# Editing a minibinder against a putative 3-methyladenine DNA glycosylase

The target is a putative 3-methyladenine DNA glycosylase from the Bacteroidota/Chlorobiota group.

Target sequence: MVTLCMPEPLPKEFYLQNTEYVARQLIGCILSVPGYHVRLTETEAYLPANDAACHASRGITRRNAPMFNDGGILYLYLIYGLHWCCNIVTEPAGLGAAVLLRAGIVGTTLADLVPGPGAATRLISGPGRLTRHLRLDGRQNCVSVLGSAGFSVQRDIHTDTYQQHIQATPRIGITHGREHLLRFVVDGS

Starting binder: MTKAEEGLKYLRKKEKKFLKENPDFKKEMGAQALYNGGEEIMRDYFSDDDEEVIQKVLDEYVKILEQ

Computed backbone of the complex, before any changes:
């Protein structure tokens, strides 16, 4: 393996931007967690204002409190007692916004994520399946993704290839507000 | 029953049990969270080869959640 300089993690300022923009820009980026890497292929934005589908639209609660922090941390919640959904918090503190991670190509090394037929076989679809493969649960709630303790998000030389093939669609699981295309997915995922 | 009708029945049973144990969940977290969990339950219940059936169930489920 060639010794590669890891790109710098995406800085805090990236996550303080508009949530729709962040969700789109995360496509093709690599989330690294202890033991695993995932190239993100499907994200959904949940906006701080005028978004009934966002948990935060109903105000702050003990469960959703992480969404009201400065962007750049994980927000995980358990559903049906079985599955964890992982989000990256966005925008400045007080706003209540996040990006749901819905799918990605999972590997144990960065070499596993080089585009090609091999990588395509490691695509994991579904937010609960994704967290299960990454070994994420409530213990990672509020963990920073700014480059500490093995948690980071970075671009690599392949990120722009994925960025060229994004489709924007309505979010999955809603019937109202579908005119705002807040789901971003790579063709073929 | 069709595969989709069987899947939806299974999902609704799981949802009923979950909401009985967590009566404030839908109000706090919204229908979208229940949909995401339902998606995962259906992907566990069916196989990856059943994507069309999974989507049929979930399309119906989102309508139910709206009610």
């Amino acid at each position: 393996m060639v010794t590669l300089c890891m790109p710098e993690p995406l800085p805090k300022e990236f996550y303080l931007q508009n949530t729709e923009y962040v969700a789109r820009q995360l496509i093709g980026c690599i989330l690294s967690v202890p033991g695993y890497h995932v190239r993100l292929t499907e994200t959904e934005a949940y906006l701080p204002a005028n978004d009934a589908a966002c948990h935060a639209s109903r105000g702050i609660t003990r469960r959703n409190a992480p969404m009201f922090n400065d962007g750049g941390i994980l927000y995980l919640y358990l559903i049906y007692g079985l599955h964890w959904c992982c989000n990256i918090v966005t925008e400045p503190a007080g706003l209540g916004a996040a990006v749901l991670l819905r799918a990605g190509i999972v590997g144990t090394t960065l070499a596993d994520l080089v585009p090609g037929p091999g990588a395509a076989t490691r695509l994991i679809s579904g937010p609960g399946r994704l967290t299960r493969h990454l070994r994420l649960d409530g213990r990672q709630n509020c963990v920073s993704v700014l480059g500490s303790a093995g948690f980071s998000v970075q671009r690599d030389i392949h990120t722009d290839t994925y960025q060229q093939h994004i489709q924007a669609t309505p979010r999955i699981g809603i019937t109202h507000g579908r005119e705002h295309l807040l789901r971003f997915v790579v063709d073929g995922s | 029953m069709t595969k989709a009708e069987e899947g939806l029945k299974y999902l609704r049973k799981k949802e009923k049990k979950f909401l009985k144990e967590n009566p404030d969940f839908k109000k706090e977290m919204g229908a979208q969270a229940l949909y995401n969990g339902g998606e995962e339950i259906m992907r566990d219940y069916f196989s990856d080869d059943d994507e069309e059936v999974i989507q049929k169930v979930l399309d119906e489920y989102v309508k139910i959640l709206e009610q």

Every structure and every change in binding described here is computed, not measured.

Mutant 1. F18I+E40K replaces the binder's Phe18, which rests on target Ile79 and Tyr80, and its Glu40, which hydrogen-bonds to the backbone of target Gly128 and Arg129. With these edits, predicted binding weakens. No reliable pose emerges. Lysine may be unwelcome near the target's Arg129 and Arg132, but losing the aromatic ring could matter too.

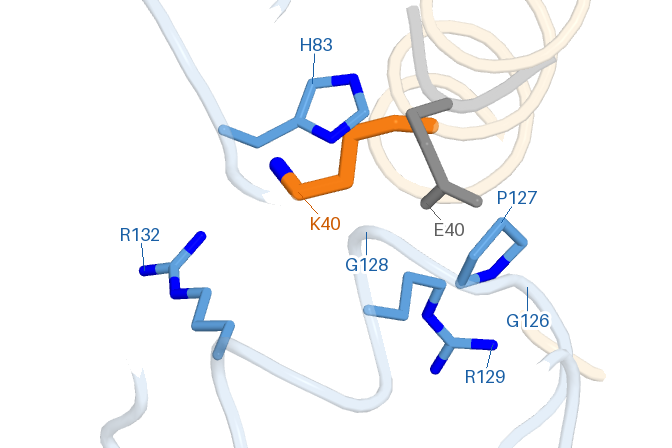
E40K near target His83, Gly128 and Arg129, with the old side chain gray, the new one orange and target residues blue. In every panel, a dashed line is a polar contact in that particular model; a bond that most other predictions lack is treated as absent in the text.

Mutant 2. G37Q adds a side chain where the binder's Gly37 grazes target Ile79, Tyr80 and His83. What it produces is far weaker predicted binding. The binder cannot be placed with confidence, perhaps because its third helix runs too close to the target here to fit glutamine.

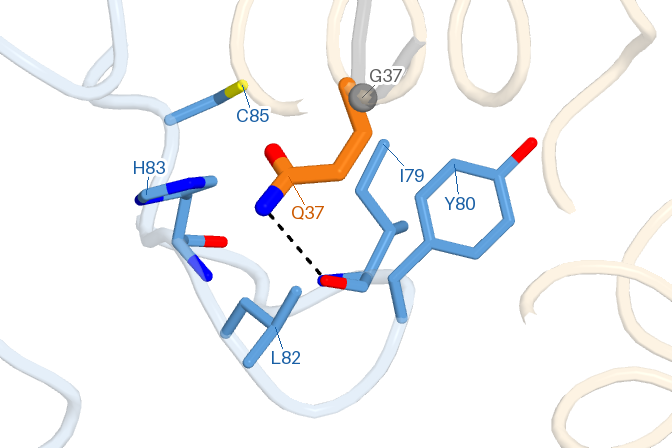
G37Q beside target Ile79, Tyr80 and His83.

Mutant 3. F18H+F25N+K27G changes the binder's Phe18, on target Ile79 and Tyr80; its Phe25, on target Arg63 and Ile79; and its Lys27, which brushes target Arg58. Introduced together, the edits compromise predicted affinity. The pose is uncertain, though making both phenylalanines polar plausibly strips hydrophobic cover from target Ile79.

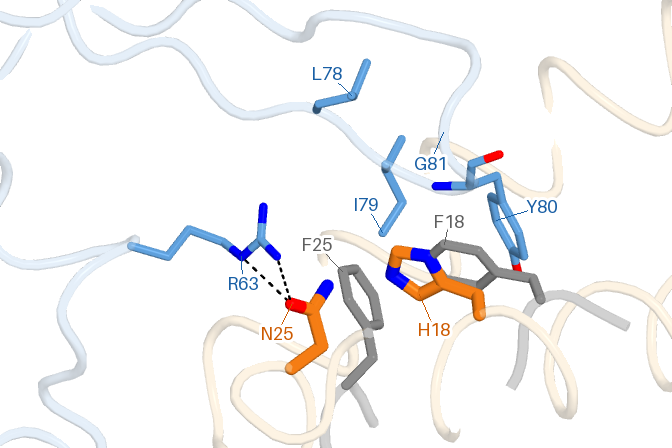
F18H and F25N near target Arg63, Ile79 and Tyr80.

Mutant 4. E40Q neutralizes the binder's Glu40, which lies against target His83 and the stretch from Gly126 to Arg129. With E40Q, predicted binding holds steady, and the starting design remains the current lead. Glutamine still touches target His83 and hydrogen-bonds to the Arg129 backbone, suggesting that the negative charge is dispensable.

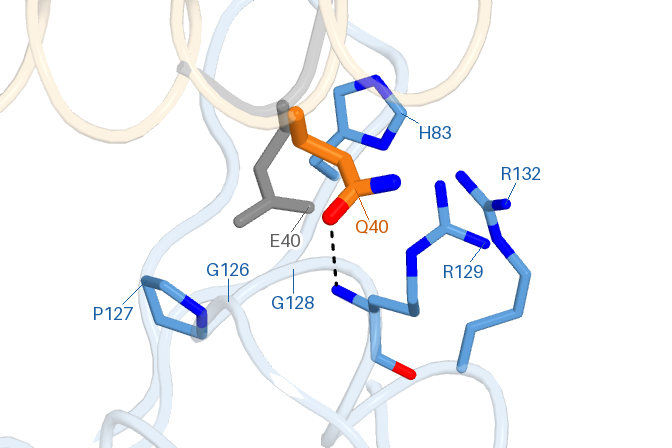
E40Q beside target His83, Gly128 and Arg129.

Mutant 5. L34N swaps the binder's Leu34, which leans on target Tyr80, for a polar residue of similar size. The result is weaker predicted binding. There is no dependable pose to inspect, but an amide is probably a poorer partner than leucine for the aromatic ring.

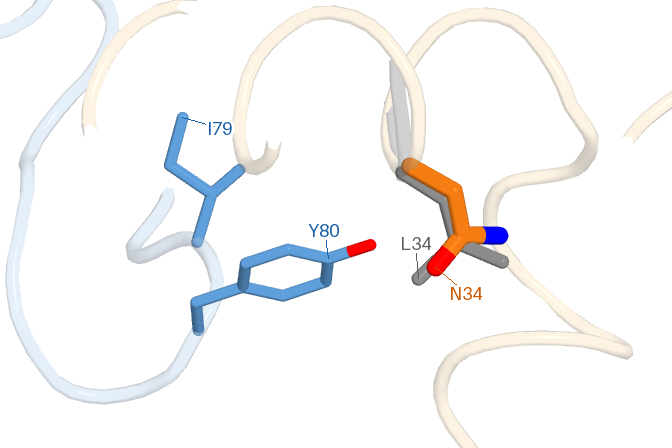
L34N next to target Ile79 and Tyr80.

Mutant 6. G37Y puts a ring at the binder's Gly37, which lightly contacts target Ile79, Tyr80 and His83. Introduced into the binder, it lowers predicted affinity. The placement is unresolved. Both glutamine and tyrosine fare worse than glycine, which suggests crowding, although the larger residue costs less, so size is not the whole story.

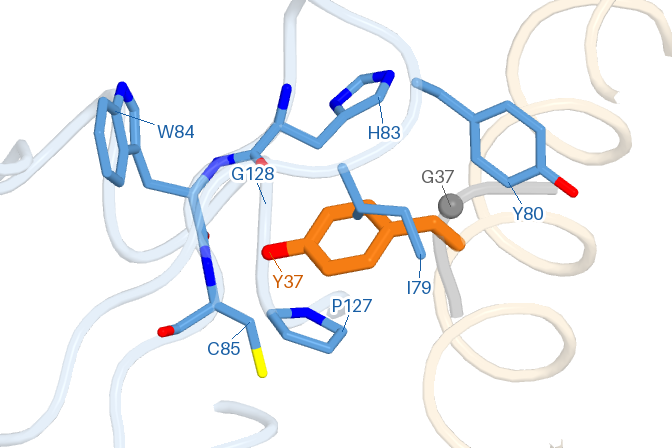
G37Y among target Ile79, Tyr80, His83 and Cys85.

Mutant 7. A33S adds a hydroxyl to the binder's Ala33, which sits against target Tyr77. With A33S, predicted binding improves, and this becomes the current lead. Serine keeps that contact and adds a hydrogen bond to target His55. The likely benefit is a polar interaction gained with very little extra bulk.

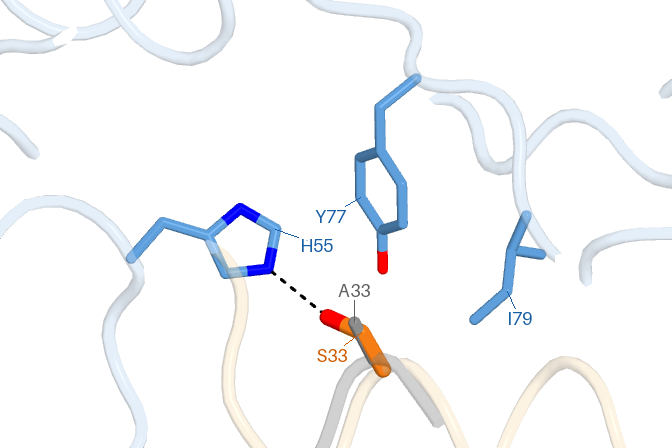
A33S beside target His55 and Tyr77.

Mutant 8. N36L+E40M replaces the binder's Asn36, hydrogen-bonded to target Arg102, and its Glu40, bonded to the backbone of target Gly128 and Arg129. What the pair produces is essentially unaltered predicted binding, so it is not kept. The methionine lies against target His83, Pro127 and Gly128, while the leucine only skims its neighbors, including target Cys85 and Leu100. Nonpolar contact may roughly repay the lost hydrogen bonds.

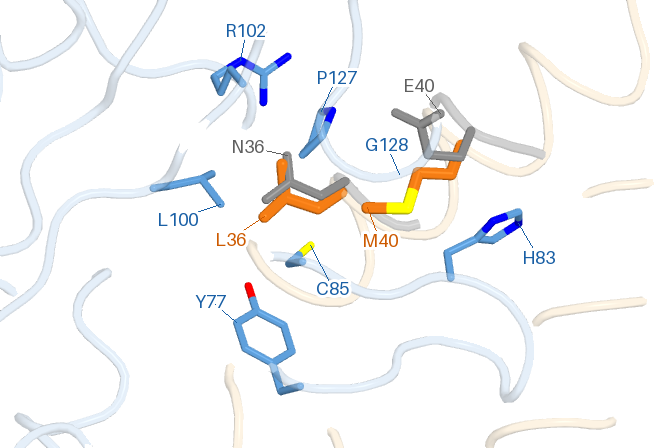
N36L and E40M near target His83, Leu100, Arg102 and Pro127.

Mutant 9. N36L+E40M+D48E makes the same two replacements and also lengthens the binder's Asp48, a loop residue in faint contact with target Arg129. Together, the edits give a greatly improved predicted affinity, and all three join the current lead. Binder Leu36 now settles on target Cys85 and Leu100, and binder Met40 also reaches Cys85. Only D48E separates this from mutant 8, so it makes the difference in this background, yet Glu48 still hardly meets Arg129. Snugger hydrophobic packing may underlie the gain, but the contacts do not explain how D48E brings it about.

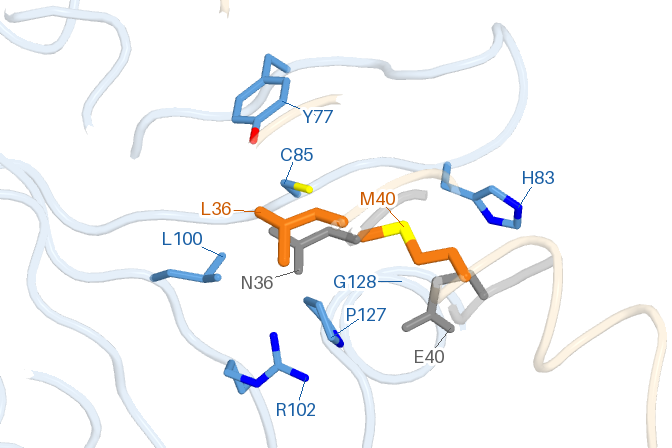
N36L and E40M with target His83, Cys85 and Leu100.

Mutant 10. R43E reverses the charge of the binder's Arg43, which has no lasting target contact in the current lead. With R43E, predicted binding weakens. The glutamate touches target Gly126 and Arg129, but binder Gln32 and Glu66 lose hydrogen bonds to the backbone of target Ile174 and Thr175, respectively. A local gain seems to be paid for elsewhere.

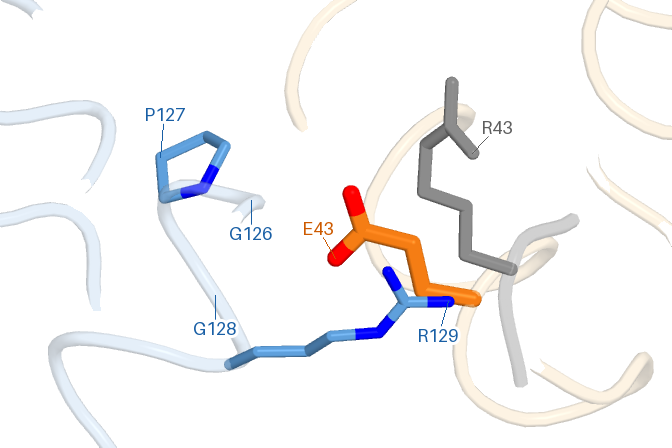
R43E near target Gly126 and Arg129.

Mutant 11. L11F+V62I enlarges the binder's Leu11, at the fringe of target Tyr80, and its Val62, which contacts target Ile174. What this produces is much weaker predicted binding. The phenylalanine reaches Tyr80 and the isoleucine moves to target Gly173 and Thr175, while binder Gln32 loses its bond to the Ile174 backbone. Added bulk at either site may unseat the third helix.

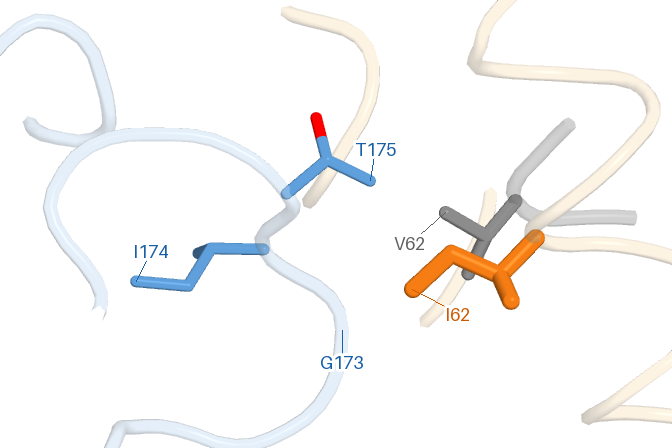
V62I beside target Gly173, Ile174 and Thr175.

Mutant 12. E39L+Y61Q changes the binder's Glu39, salt-bridged to target Arg102, and its Tyr61, hydrogen-bonded to target Tyr80. Introduced into the binder, the pair severely compromises predicted affinity. The new glutamine preserves the Tyr80 bond, but leucine finds little to touch, and binder Gln32 loses its bonds to target Tyr46 and Ile172. The missing salt bridge is a reasonable suspect, though neither edit is tested alone.

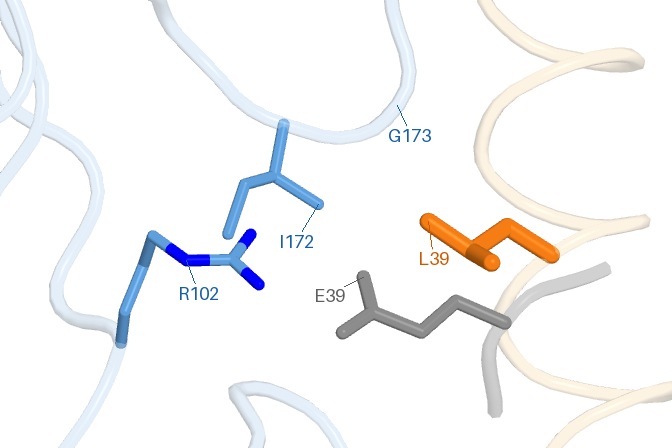
E39L near target Arg102, Ile172 and Gly173.

Mutant 13. M29Q+Y35I+D44Q alters the binder's Met29, nestled among target His55, Arg63 and Tyr77; its Tyr35, on target Ile172 and Gly173; and its Asp44, salt-bridged to target Arg132. With these edits, predicted binding weakens sharply. Binder Gln29 keeps the Arg63 contact and hydrogen-bonds to target Tyr75, but leaves His55 and Tyr77, and the other new residues make only glancing contact. The new bond apparently cannot offset such widespread losses.

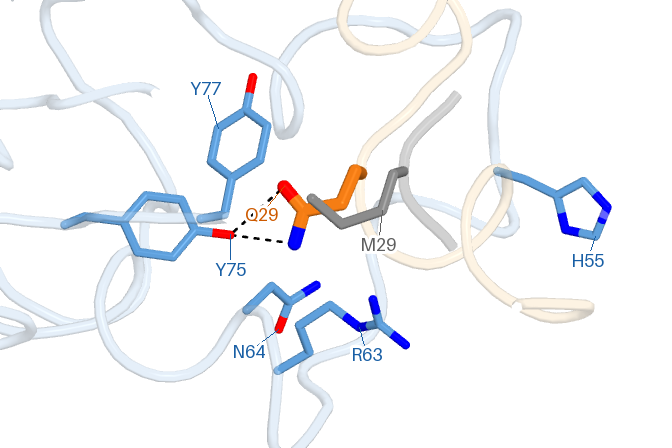
M29Q among target His55, Arg63, Tyr75 and Tyr77.

Mutant 14. E15Q+S33D+G38L changes the binder's Glu15, against target Tyr80; its Ser33, engaged with target His55 and Tyr77; and its Gly38, which just brushes Tyr80. The outcome is weaker predicted binding. The binder shifts, with Gln15 still on Tyr80 and Leu38 finding no stable partner. Binder Asp33 forms a salt bridge with target Arg63 while binder Glu28 loses its own, so competition for that arginine may contribute.

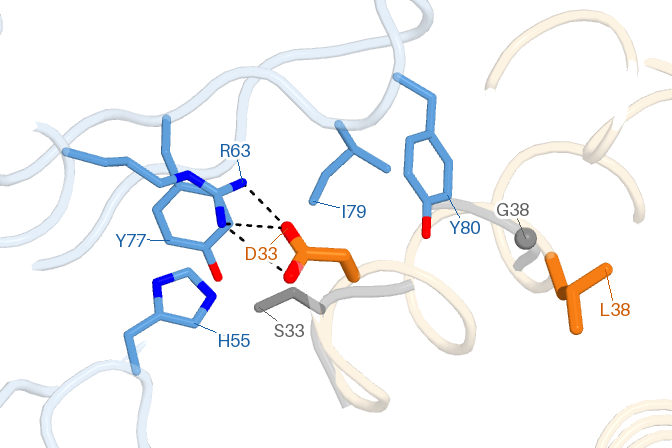
S33D and G38L near target His55, Arg63, Tyr77 and Tyr80.

Mutant 15. G37Y+Y61H replaces the binder's Gly37, lightly touching target Ile79 and Tyr80, and its Tyr61, hydrogen-bonded to Tyr80. Introduced together, they give a far lower predicted affinity. No trustworthy pose results. Crowding at the glycine would fit mutants 2 and 6, but the histidine's share is unknown.

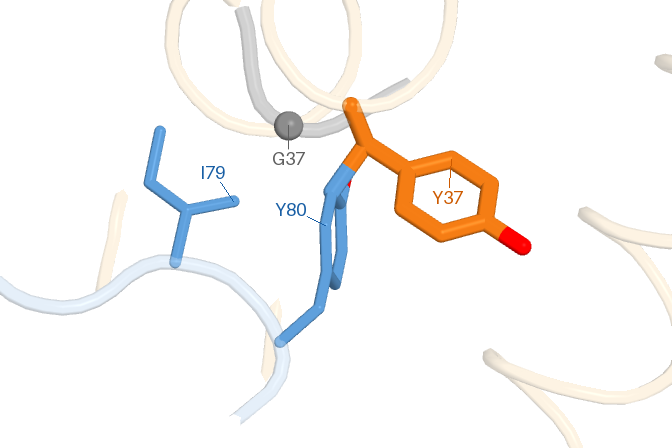
G37Y beside target Ile79 and Tyr80.

Mutant 16. K14R+E39T+E48T edits the binder's Glu39, the salt-bridge partner of target Arg102, along with its Lys14 and Glu48, marginal contacts of target Tyr80 and Arg129. With this set, predicted binding drops steeply. The complex is too uncertain to read. As in mutant 12, the acid facing Arg102 is gone, but mutant 9 suggests that losing Glu48 could also hurt.

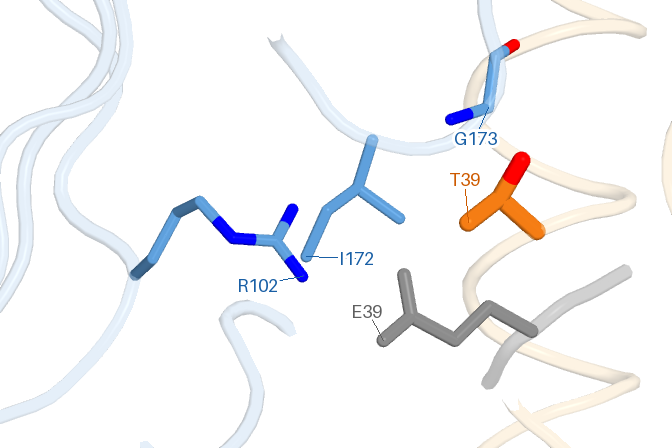
E39T near target Arg102, Ile172 and Gly173.

Mutant 17. D24S+I41V shortens the binder's Asp24, which has no consistent target contact, and its Ile41, which rests on target Tyr80. What the pair produces is tighter predicted binding, and both edits enter the current lead. Valine stays on Tyr80 and serine grazes target Arg63. Binder Leu11 and Phe25 gain contact with target Tyr80 and Tyr77, respectively, though binder Leu36 slips off target Cys85. Smaller side chains may let their neighbors settle closer, but neither edit can be credited alone.

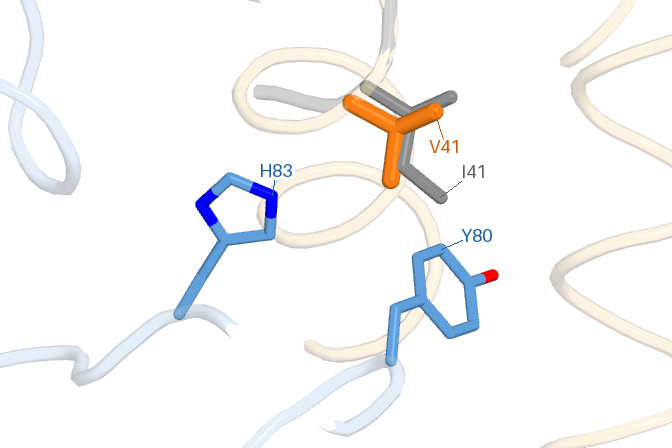
I41V beside target Tyr80 and His83.

Mutant 18. M29H+S33I replaces the binder's Met29, against target His55, Arg63 and Tyr77, and its Ser33, now hydrogen-bonded to both His55 and Tyr77. Introduced into the binder, the edits greatly reduce predicted affinity. Histidine makes no sustained contact, and isoleucine touches target Tyr77 and Ile79 but has no hydroxyl to offer. This patch probably prefers a flexible nonpolar chain beside a small polar one.

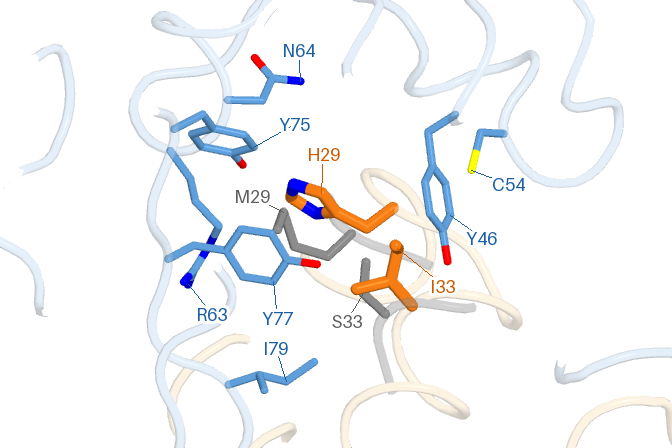
M29H and S33I near target Arg63, Tyr77 and Ile79.

The best design overall is mutant 17, which carries D24S+A33S+N36L+E40M+I41V+D48E. It is predicted to bind far better than the starting design, and its interface is modelled with confidence.

Final binder: MTKAEEGLKYLRKKEKKFLKENPSFKKEMGAQSLYLGGEMVMRDYFSEDDEEVIQKVLDEYVKILEQ

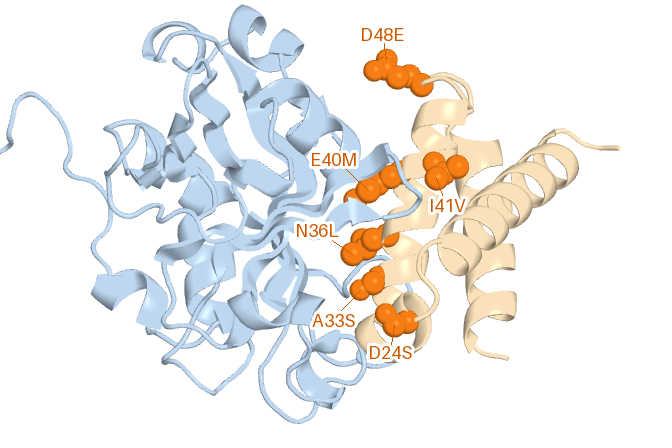
The whole final complex, with the target pale blue, the binder pale orange and side chains that differ from the start as orange spheres.

The predictions favor a binder that covers the target's Tyr77, Ile79 and Tyr80 with nonpolar side chains, here Leu11, Phe18, Phe25, Met29, Leu34 and Val41. The binder's third helix carries much of the interface. It does best with glycine at 37 and a small hydrogen-bonding serine at 33, facing target His55 and Tyr77. Leucine at binder position 36 and methionine at 40 suit the target surface around Cys85, Leu100 and Pro127, although their predicted benefit appears only alongside binder Glu48.

Around this core, the favored design pairs binder Glu28, Glu39, Asp44 and Glu48 with target Arg63, Arg102, Arg132 and Arg129, respectively. Binder Gln32, Tyr35 and Glu66 hold the target loop from Ile172 to Thr175, and several poorer mutants loosen that grip. Single edits argue against bulk at binder position 37, a polar amide at 34 and glutamate at 43. Combined edits suggest, less certainly, that it is best to avoid removing the binder's phenylalanines at 18 and 25, replacing its Met29 or Glu39, putting lysine at 40, or enlarging positions 11, 33 and 62.